Mutating a nanobody against a Bacteroidota DUF3800 protein

Target, a DUF3800 domain-containing protein: MLDFYLLDDDENAPGYPEETGINIIGSIDFETFERLKAKRIIPERFDYHSDFRWDKVLIQQIRNNIQEHMLNDSDVGPLLQLLDIAKAHGSGLMAFAD

Starting nanobody: EVQLVESGGGLVQAGGSLRLSCAASGRTSSIATMGWFRQAPGKERTFVARISWGSGSTYYADSVKGRFTISRDNAKNTVYLQMNSLKPEDTAIYYCAAMVEVEVDIFETYWGQGTQVTVSS

Predicted structure:
Amino acid sequence: MLDFYLLDDDENAPGYPEETGINIIGSIDFETFERLKAKRIIPERFDYHSDFRWDKVLIQQIRNNIQEHMLNDSDVGPLLQLLDIAKAHGSGLMAFAD
Amino acid sequence: EVQLVESGGGLVQAGGSLRLSCAASGRTSSIATMGWFRQAPGKERTFVARISWGSGSTYYADSVKGRFTISRDNAKNTVYLQMNSLKPEDTAIYYCAAMVEVEVDIFETYWGQGTQVTVSS
């Protein structure tokens, strides 16, 4: 599973997932992540097997990509839930593959 | 690629002090974070401390706050862990880690081989 955490955009460097006070806010499995990339919802440059961050600008771009996707889609639910949590906290996201 | 070499481990009495060093080499210009982890016998590797390479901001596990200090020397690409008031519970292999931004917003973590710290009562 790819695990997601909140990471404020003004934080210069990501922390480690083992740090005190870091909570997984959600996860996406490999097949769902790859289908979201194939649908052009998640940008192609992000790899399920890498660590990465999404700032608030990129989160809004991904939201726009979801809105342009014309079908109700069970793959979108887990992703949209993560984006909604990030928006509610005024925060970006950090993803850890391990 | 980044290579990490730890040093400074050893045997010390409870209440004593030790200073660990971790020298980074290779493509070090994109190091975002360096830190220390430890693994006690029969336990999972756990976080000890990290330092943000640009800002110098530090973060510590609760179990070491007030006793351990992480610092850096950017010119030498080296991170240090000053360990004071050592307890037998601090006995572990200590690993250096570097999180490197390999592409914009994409990271990889590199690990050293570890250095043994043994605290006797």
């Amino acid at each position: 599973m790819l695990d997601f955490y909140l990471l404020d955009d003004d934080e210069n460097a990501p922390g480690y997932p083992e740090e005190t006070g870091i909570n997984i806010i959600g996860s996406i499995d490999f097949e769902t992540f790859e289908r979201l990339k194939a649908k052009r919802i998640i940008p192609e440059r992000f790899d399920y097997h890498s660590d990465f961050r999404w700032d608030k600008v990129l989160i809004q771009q991904i939201r726009n990509n979801i809105q342009e996707h014309m079908l109700n889609d069970s793959d979108v639910g887990p992703l949209l839930q993560l984006l909604d949590i990030a928006k509610a906290h005024g925060s970006g996201l950090m993803a850890f593959a391990d | 690629e980044v290579q990490l070499v730890e040093s400074g481990g050893g045997l010390v009495q409870a209440g004593g002090s030790l200073r660990l060093s971790c020298a980074a080499s290779g493509r070090t210009s994109s190091i975002a974070t360096m830190g220390w982890f430890r693994q006690a016998p029969g336990k999972e590797r756990t976080f000890v401390a990290r330092i943000s390479w640009g800002s110098g901001s530090t973060y510590y596990a609760d179990s070491v706050k007030g006793r351990f200090t992480i610092s850096r020397d950017n010119a030498k690409n080296t991170v240090y862990l000053q360990m004071n008031s050592l307890k037998p519970e601090d006995t572990a292999i200590y690993y250096c880690a570097a999180m490197v931004e390999v592409e914009v917003d994409i990271f990889e973590t590199y690990w050293g081989q570890g250095t043994q710290v043994t605290v006797s009562s």

The target site combines a stretch from Ala13 to Glu19 with another from Arg45 to Arg53, plus nearby Met94 and Phe96. Numbering is sequential along each chain, without antibody conventions. All structures and effects on binding are computed, and none is measured. Every mutation is made in the parent, the best nanobody so far.

1. In the binder, Thr33 hydrogen-bonds to the target's Pro14 backbone and touches Tyr16. Asp105 and Phe107, in CDR3, pair backbones with target Arg53 and Asp51, respectively. Would T33N+D105Q+F107S bind more weakly than the parent, or more strongly? Prediction: Far more weakly. No reliable pose emerges, and no single mutation can be blamed.

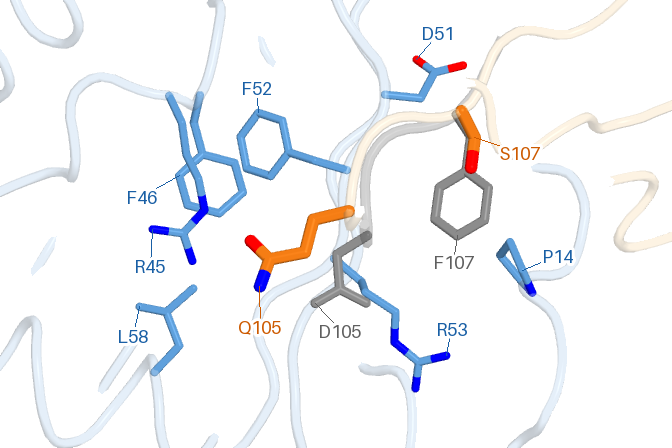
F107S and D105Q on the parent's pose near target Asp51 and Arg53, with old side chains gray, new ones orange and target residues blue. Dashes in these pictures mark polar contacts in a single prediction; a bond that most other predictions lack is treated as absent in the text.

2. The binder's Phe107 rests against target Pro14, Asp51, Phe52, Arg53 and Met94. Is F107R harmful or helpful? Prediction: Very harmful, with no convincing complex. This partly nonpolar patch probably suits a ring better than a flexible, charged chain.

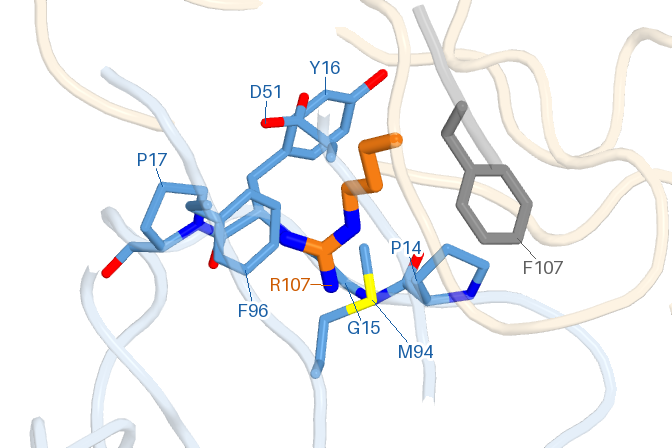
F107R on the parent's pose near target Pro14, Asp51 and Met94.

3. Beside Phe107, the binder's Ile106 touches target Phe46. What does I106R+F107L do to binding? Prediction: It severely impairs binding, leaving the pose uncertain. Adding charge at 106, losing the ring at 107, or both could be responsible.

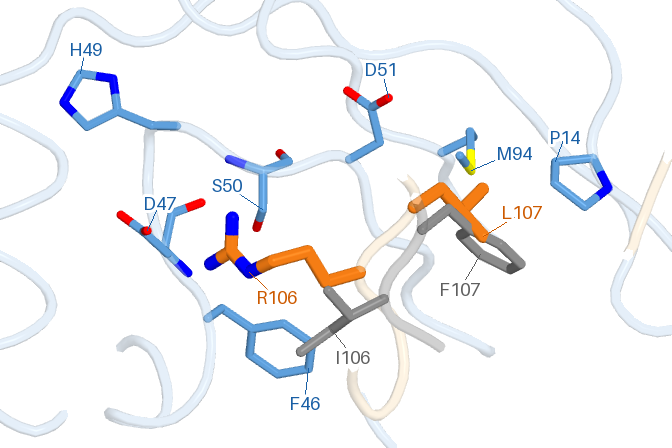
I106R and F107L on the parent's pose near target Phe46, Asp51 and Met94.

4. Arg50, in CDR2, forms a salt bridge with target Glu19 and touches Gly15 and Tyr16. Binder Thr33 and Asp105 hold the target backbone at Pro14 and Arg53. Would T33I+R50Y+D105I weaken or strengthen binding? Prediction: Weaken it greatly, most likely. No dependable pose results. Tyrosine cannot keep the salt bridge, though that is only one possible cause.

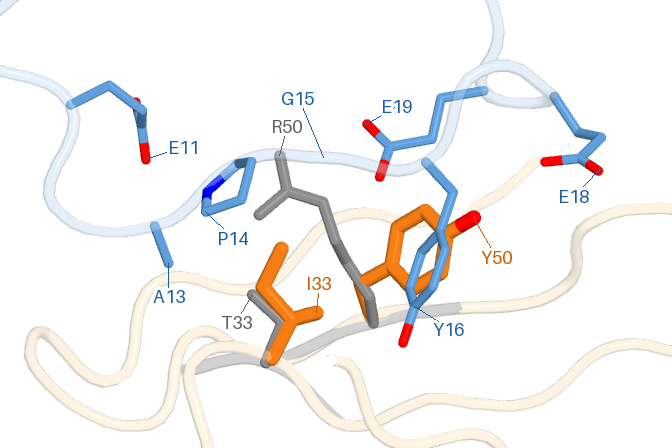
T33I and R50Y on the parent's pose near target Pro14, Tyr16 and Glu19.

5. Ser29, in CDR1, has no consistent contact, while binder Met99 meets target Pro14 and Tyr16, and binder Asp105 meets Arg53. Does S29G+M99L+D105G hurt or help? Prediction: It hurts badly, and the binder finds no clear placement. Two new glycines may loosen the loops, but the mutations' effects are entangled.

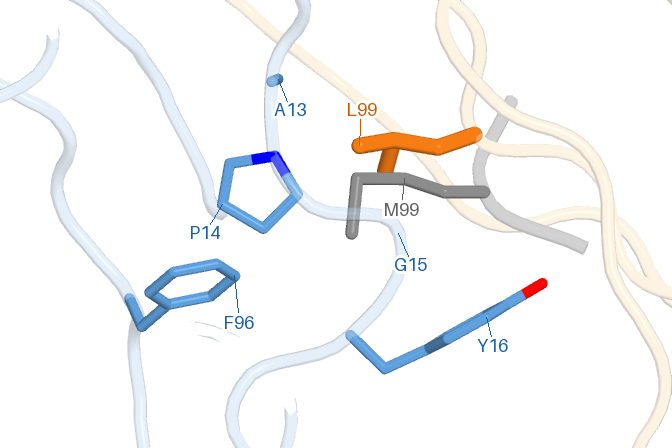
M99L near target Pro14 and Tyr16.

6. Binder Gly35 and Ser55 graze target Tyr16 and Asn12, respectively, and binder Arg50 pairs with Glu19. How does G35D+R50N+S55D affect binding? Prediction: It sharply impairs binding, with no trustworthy pose. Removing a positive charge and adding two negative ones plausibly suits this acidic region poorly.

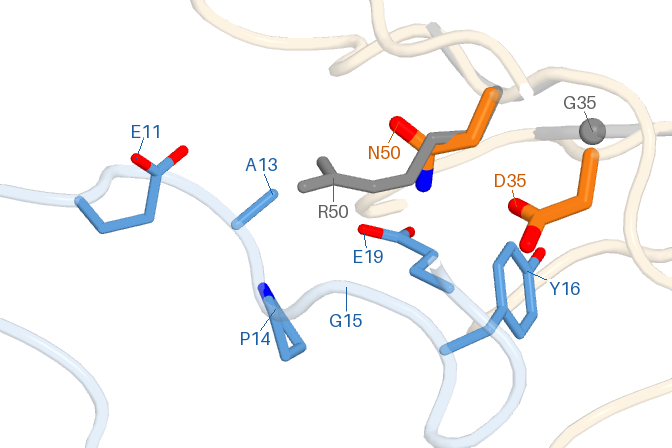
G35D and R50N on the parent's pose near target Tyr16 and Glu19.

7. Thr33, in CDR1, touches target Tyr16 and hydrogen-bonds to the Pro14 backbone. Would the T33L variant bind more weakly or more strongly? Prediction: More weakly, most likely. Leucine keeps the Tyr16 contact but has no hydroxyl for Pro14, probably a real cost in this pose. Binder Arg50 also loses target Gly15, while binder Tyr59 gains a hydrogen bond to Thr20.

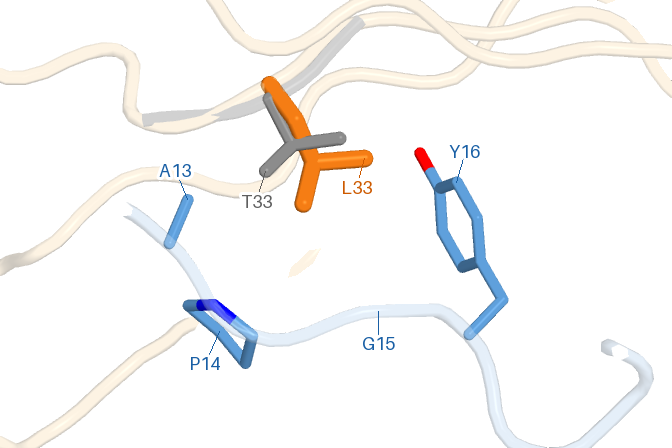
T33L near target Pro14 and Tyr16.

8. Binder Ala32 brushes target Ala13 and Pro14, binder Met99 touches Pro14 and Tyr16, and binder Ile106 touches Phe46. Is A32S+M99K+I106Q harmful or helpful? Prediction: Very harmful, apparently. Three nonpolar side chains turn polar together, and no credible pose remains to show which change matters.

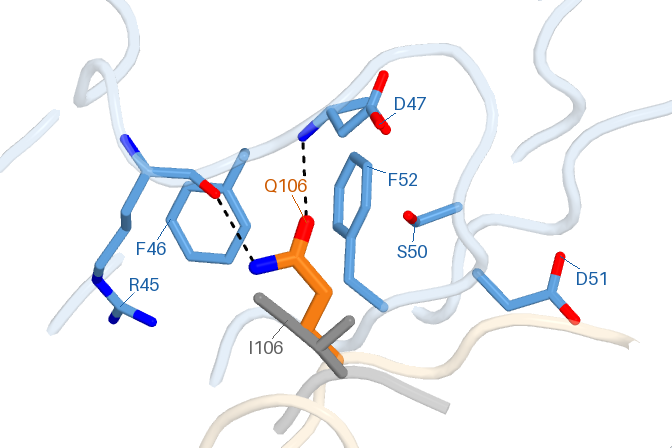
I106Q near target Arg45, Phe46 and Ser50.

9. The binder's Asp105 lies against target Arg53, and their backbones share a hydrogen bond. What does D105G do to binding? Prediction: It drastically impairs binding, leaving no settled pose. Glycine can still form backbone bonds, so added flexibility or lost side-chain packing is the likelier cause. This mutation could suffice to explain variant 5.

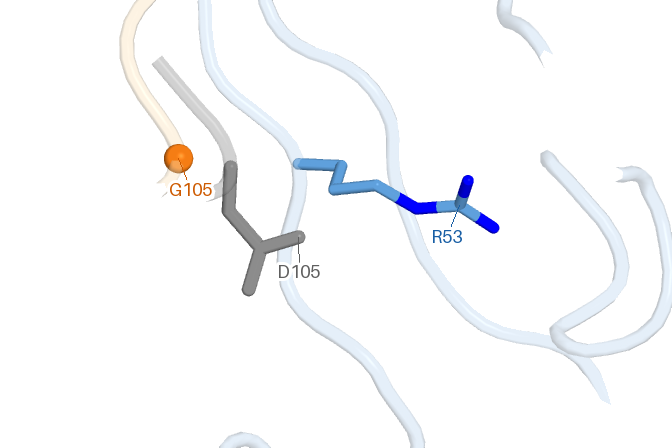
D105G on the parent's pose beside target Arg53.

10. Binder Asp105 pairs with target Arg53, while binder Thr109 only skims Tyr16 and Asp51. Would D105W+T109M bind more weakly or more strongly? Prediction: Much more weakly, without a reliable pose. Tryptophan may crowd the backbone pairing, but methionine could contribute too.

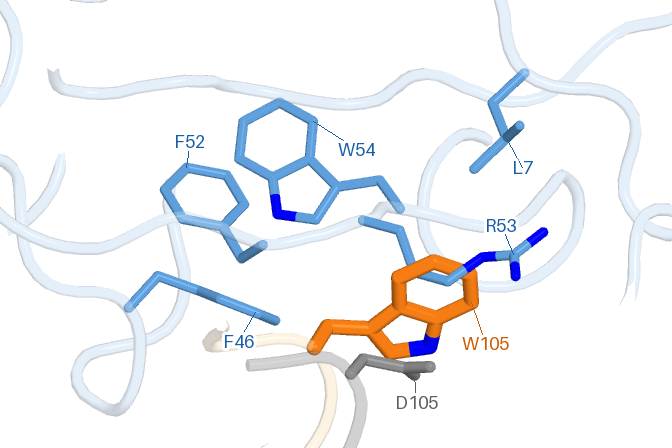
D105W on the parent's pose near target Phe52, Arg53 and Trp54.

11. Ile106, in CDR3, leans on target Phe46. Is I106L harmful or helpful? Prediction: Harmful, apparently. Leucine reaches both Phe46 and Phe52 on the target, so the contacts do not explain the decline.

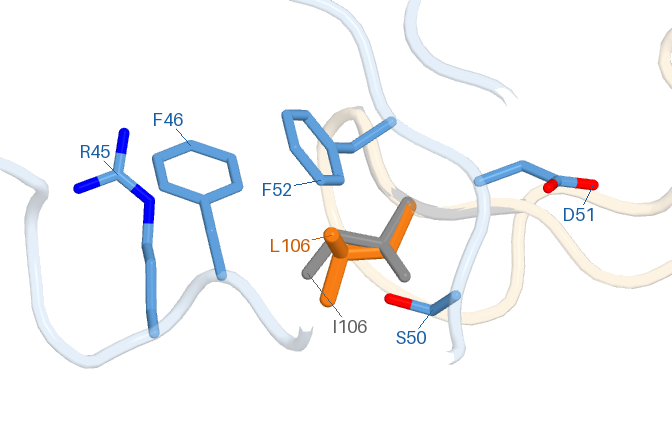
I106L near target Phe46 and Phe52.

12. The binder's Phe107 spans the target surface from Pro14 to Phe52 and Met94. What does F107Q do to binding? Prediction: It greatly impairs binding, and no firm pose appears. Neutral glutamine fares poorly just as arginine does, suggesting that the missing ring matters beyond any effect of charge.

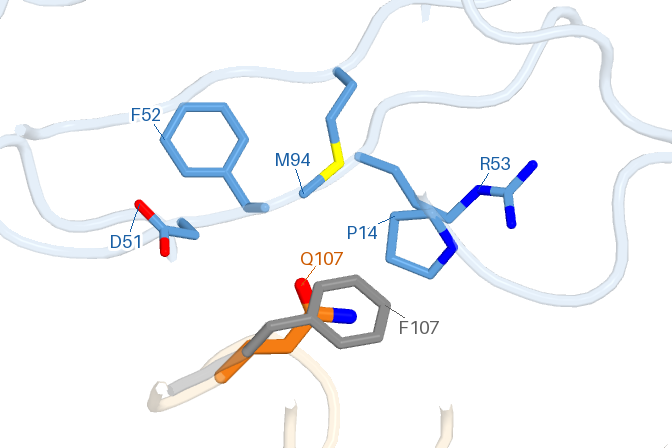
F107Q on the parent's pose near target Pro14, Phe52 and Met94.

13. In CDR3, Met99 touches target Pro14 and Tyr16, Phe107 covers the Phe52 and Met94 patch, and Glu108 has no lasting contact. Would M99K+F107W+E108K weaken or strengthen binding? Prediction: Strengthen it, most likely, and this variant becomes the parent. The pose shifts. Lys99 forms a salt bridge with target Asp51, hydrogen-bonds to the Gly15 backbone and touches Tyr16. Trp107 keeps the Asp51 backbone bond and meets target Ala13, Phe52 and Met94, while Lys108 grazes Ser50. Binder Thr33 loses its bond to Pro14. Added positive charge and a broader ring plausibly suit this surface, though no mutation earns separate credit.

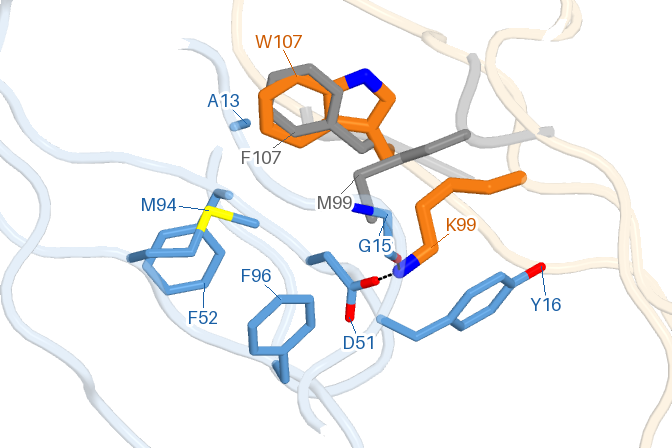
M99K and F107W near target Gly15, Tyr16, Asp51 and Met94.

14. Tyr59, in CDR2, now hydrogen-bonds to the target's Glu18 backbone and touches Glu19. Is Y59F harmful or helpful? Prediction: Neither, apparently, so the parent stays. Phenylalanine lies against both glutamates, suggesting that the hydroxyl is dispensable.

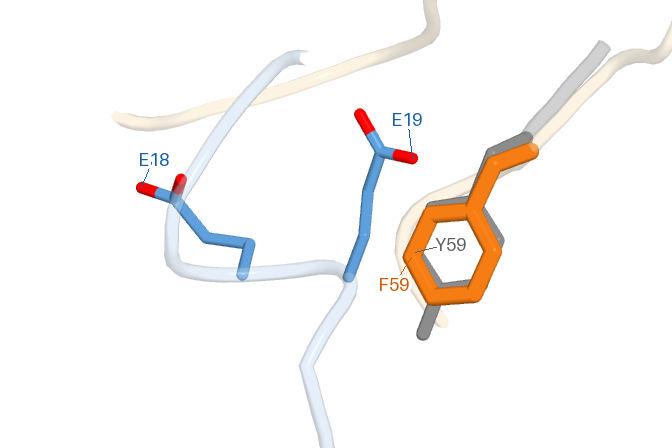
Y59F beside target Glu18 and Glu19.

15. Binder Gly35 lightly touches target Tyr16, while binder Asp105 and Trp107 pair with the Arg53 and Asp51 backbones. How does G35E+D105S+W107Y affect binding? Prediction: It strongly impairs binding. Ser105 and Tyr107 preserve both backbone bonds, and Glu35 bonds to the target backbone at Gly15 and Tyr16. However, the pose moves, and binder Thr33, Phe47 and Arg50 stop packing against Tyr16. That loss may explain the result, without singling out a mutation.

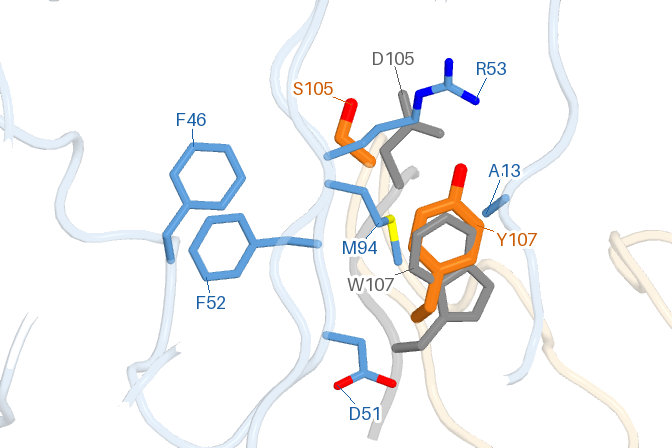
D105S and W107Y near target Asp51, Phe52 and Arg53.

16. In the current parent, Thr33 touches only target Tyr16. Would T33L bind more weakly or more strongly here? Prediction: More strongly, and the mutation is kept. Leucine retains the Tyr16 contact, although binder Lys99 loses some packing on Gly15. Unlike in variant 7, there is no Pro14 bond to sacrifice, so a larger nonpolar side chain can probably pay off.

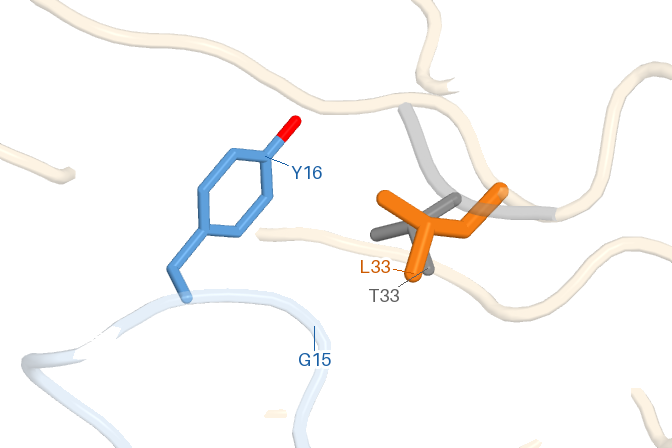
T33L beside target Gly15 and Tyr16.

17. Binder Ile106 now touches target Arg45 and Phe46, and binder Thr109 barely reaches Asp51. Is I106Q+T109Q harmful or helpful? Prediction: Helpful, apparently, and both are carried forward. Gln106 hydrogen-bonds to target Ser50 and the Arg45 and Asp47 backbones, while lying against Phe46 and Phe52. Gln109 touches target Tyr16 and hydrogen-bonds to it. The amides likely satisfy polar groups that the old residues miss, though their shares are unknown. I106Q and M99K both appear in variant 8, so their setting seems to matter.

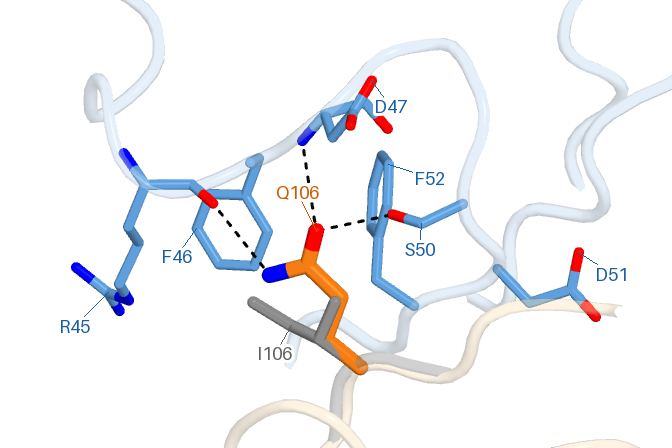
I106Q near target Arg45, Asp47, Ser50 and Phe52.

18. Binder Leu33 now rests on target Gly15 and Tyr16, and binder Asp105 still pairs with Arg53. What does L33H+D105N do to binding? Prediction: It leaves binding roughly unchanged, so the parent stands. His33 touches only Gly15, and binder Lys99 loses its bond to that residue. Asn105 keeps both Arg53 contacts, hinting that a negative charge is unnecessary there.

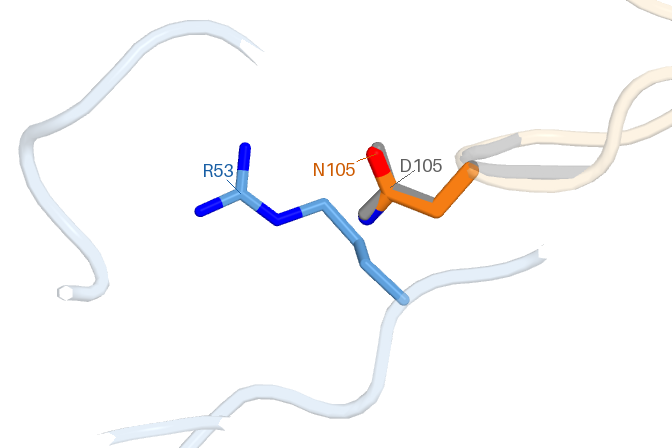
D105N beside target Arg53.

The best design is variant 17, carrying T33L+M99K+I106Q+F107W+E108K+T109Q. It has a confidently modelled interface and is predicted to bind far better than the start.

Final nanobody: EVQLVESGGGLVQAGGSLRLSCAASGRTSSIALMGWFRQAPGKERTFVARISWGSGSTYYADSVKGRFTISRDNAKNTVYLQMNSLKPEDTAIYYCAAKVEVEVDQWKQYWGQGTQVTVSS

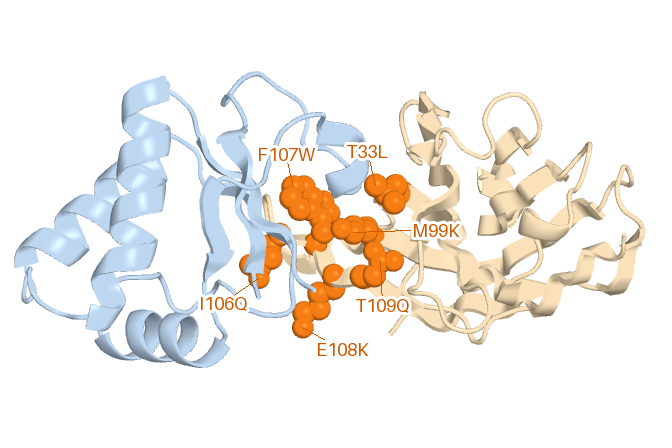
The final complex, with the target pale blue, the binder pale orange and mutated side chains as orange spheres.

The predictions favor a binder that holds two parts of this target. At one, CDR3 pairs with the Asp51 and Arg53 backbones, with a large aromatic at binder position 107 covering target Phe52 and Met94. Position 105 appears to suit aspartate or asparagine, and glutamine at 106 can bond to the neighboring target loop. At the other, target Tyr16 is surrounded by binder Leu33, Lys99, Gln109, Arg50 and the framework's Phe37 and Phe47.

Positive side chains also appear favored opposite the target's acids, although none is tested alone: in the final model, binder Arg50 pairs with Glu19, Lys99 with Asp51 and Lys108 with Asp47. The predictions argue against glycine at 105, arginine or glutamine at 107, and combinations that put an acid at 35 or disrupt packing around target Tyr16. Leucine at 33 is favored only in the shifted pose, where threonine's hydrogen bond is already gone.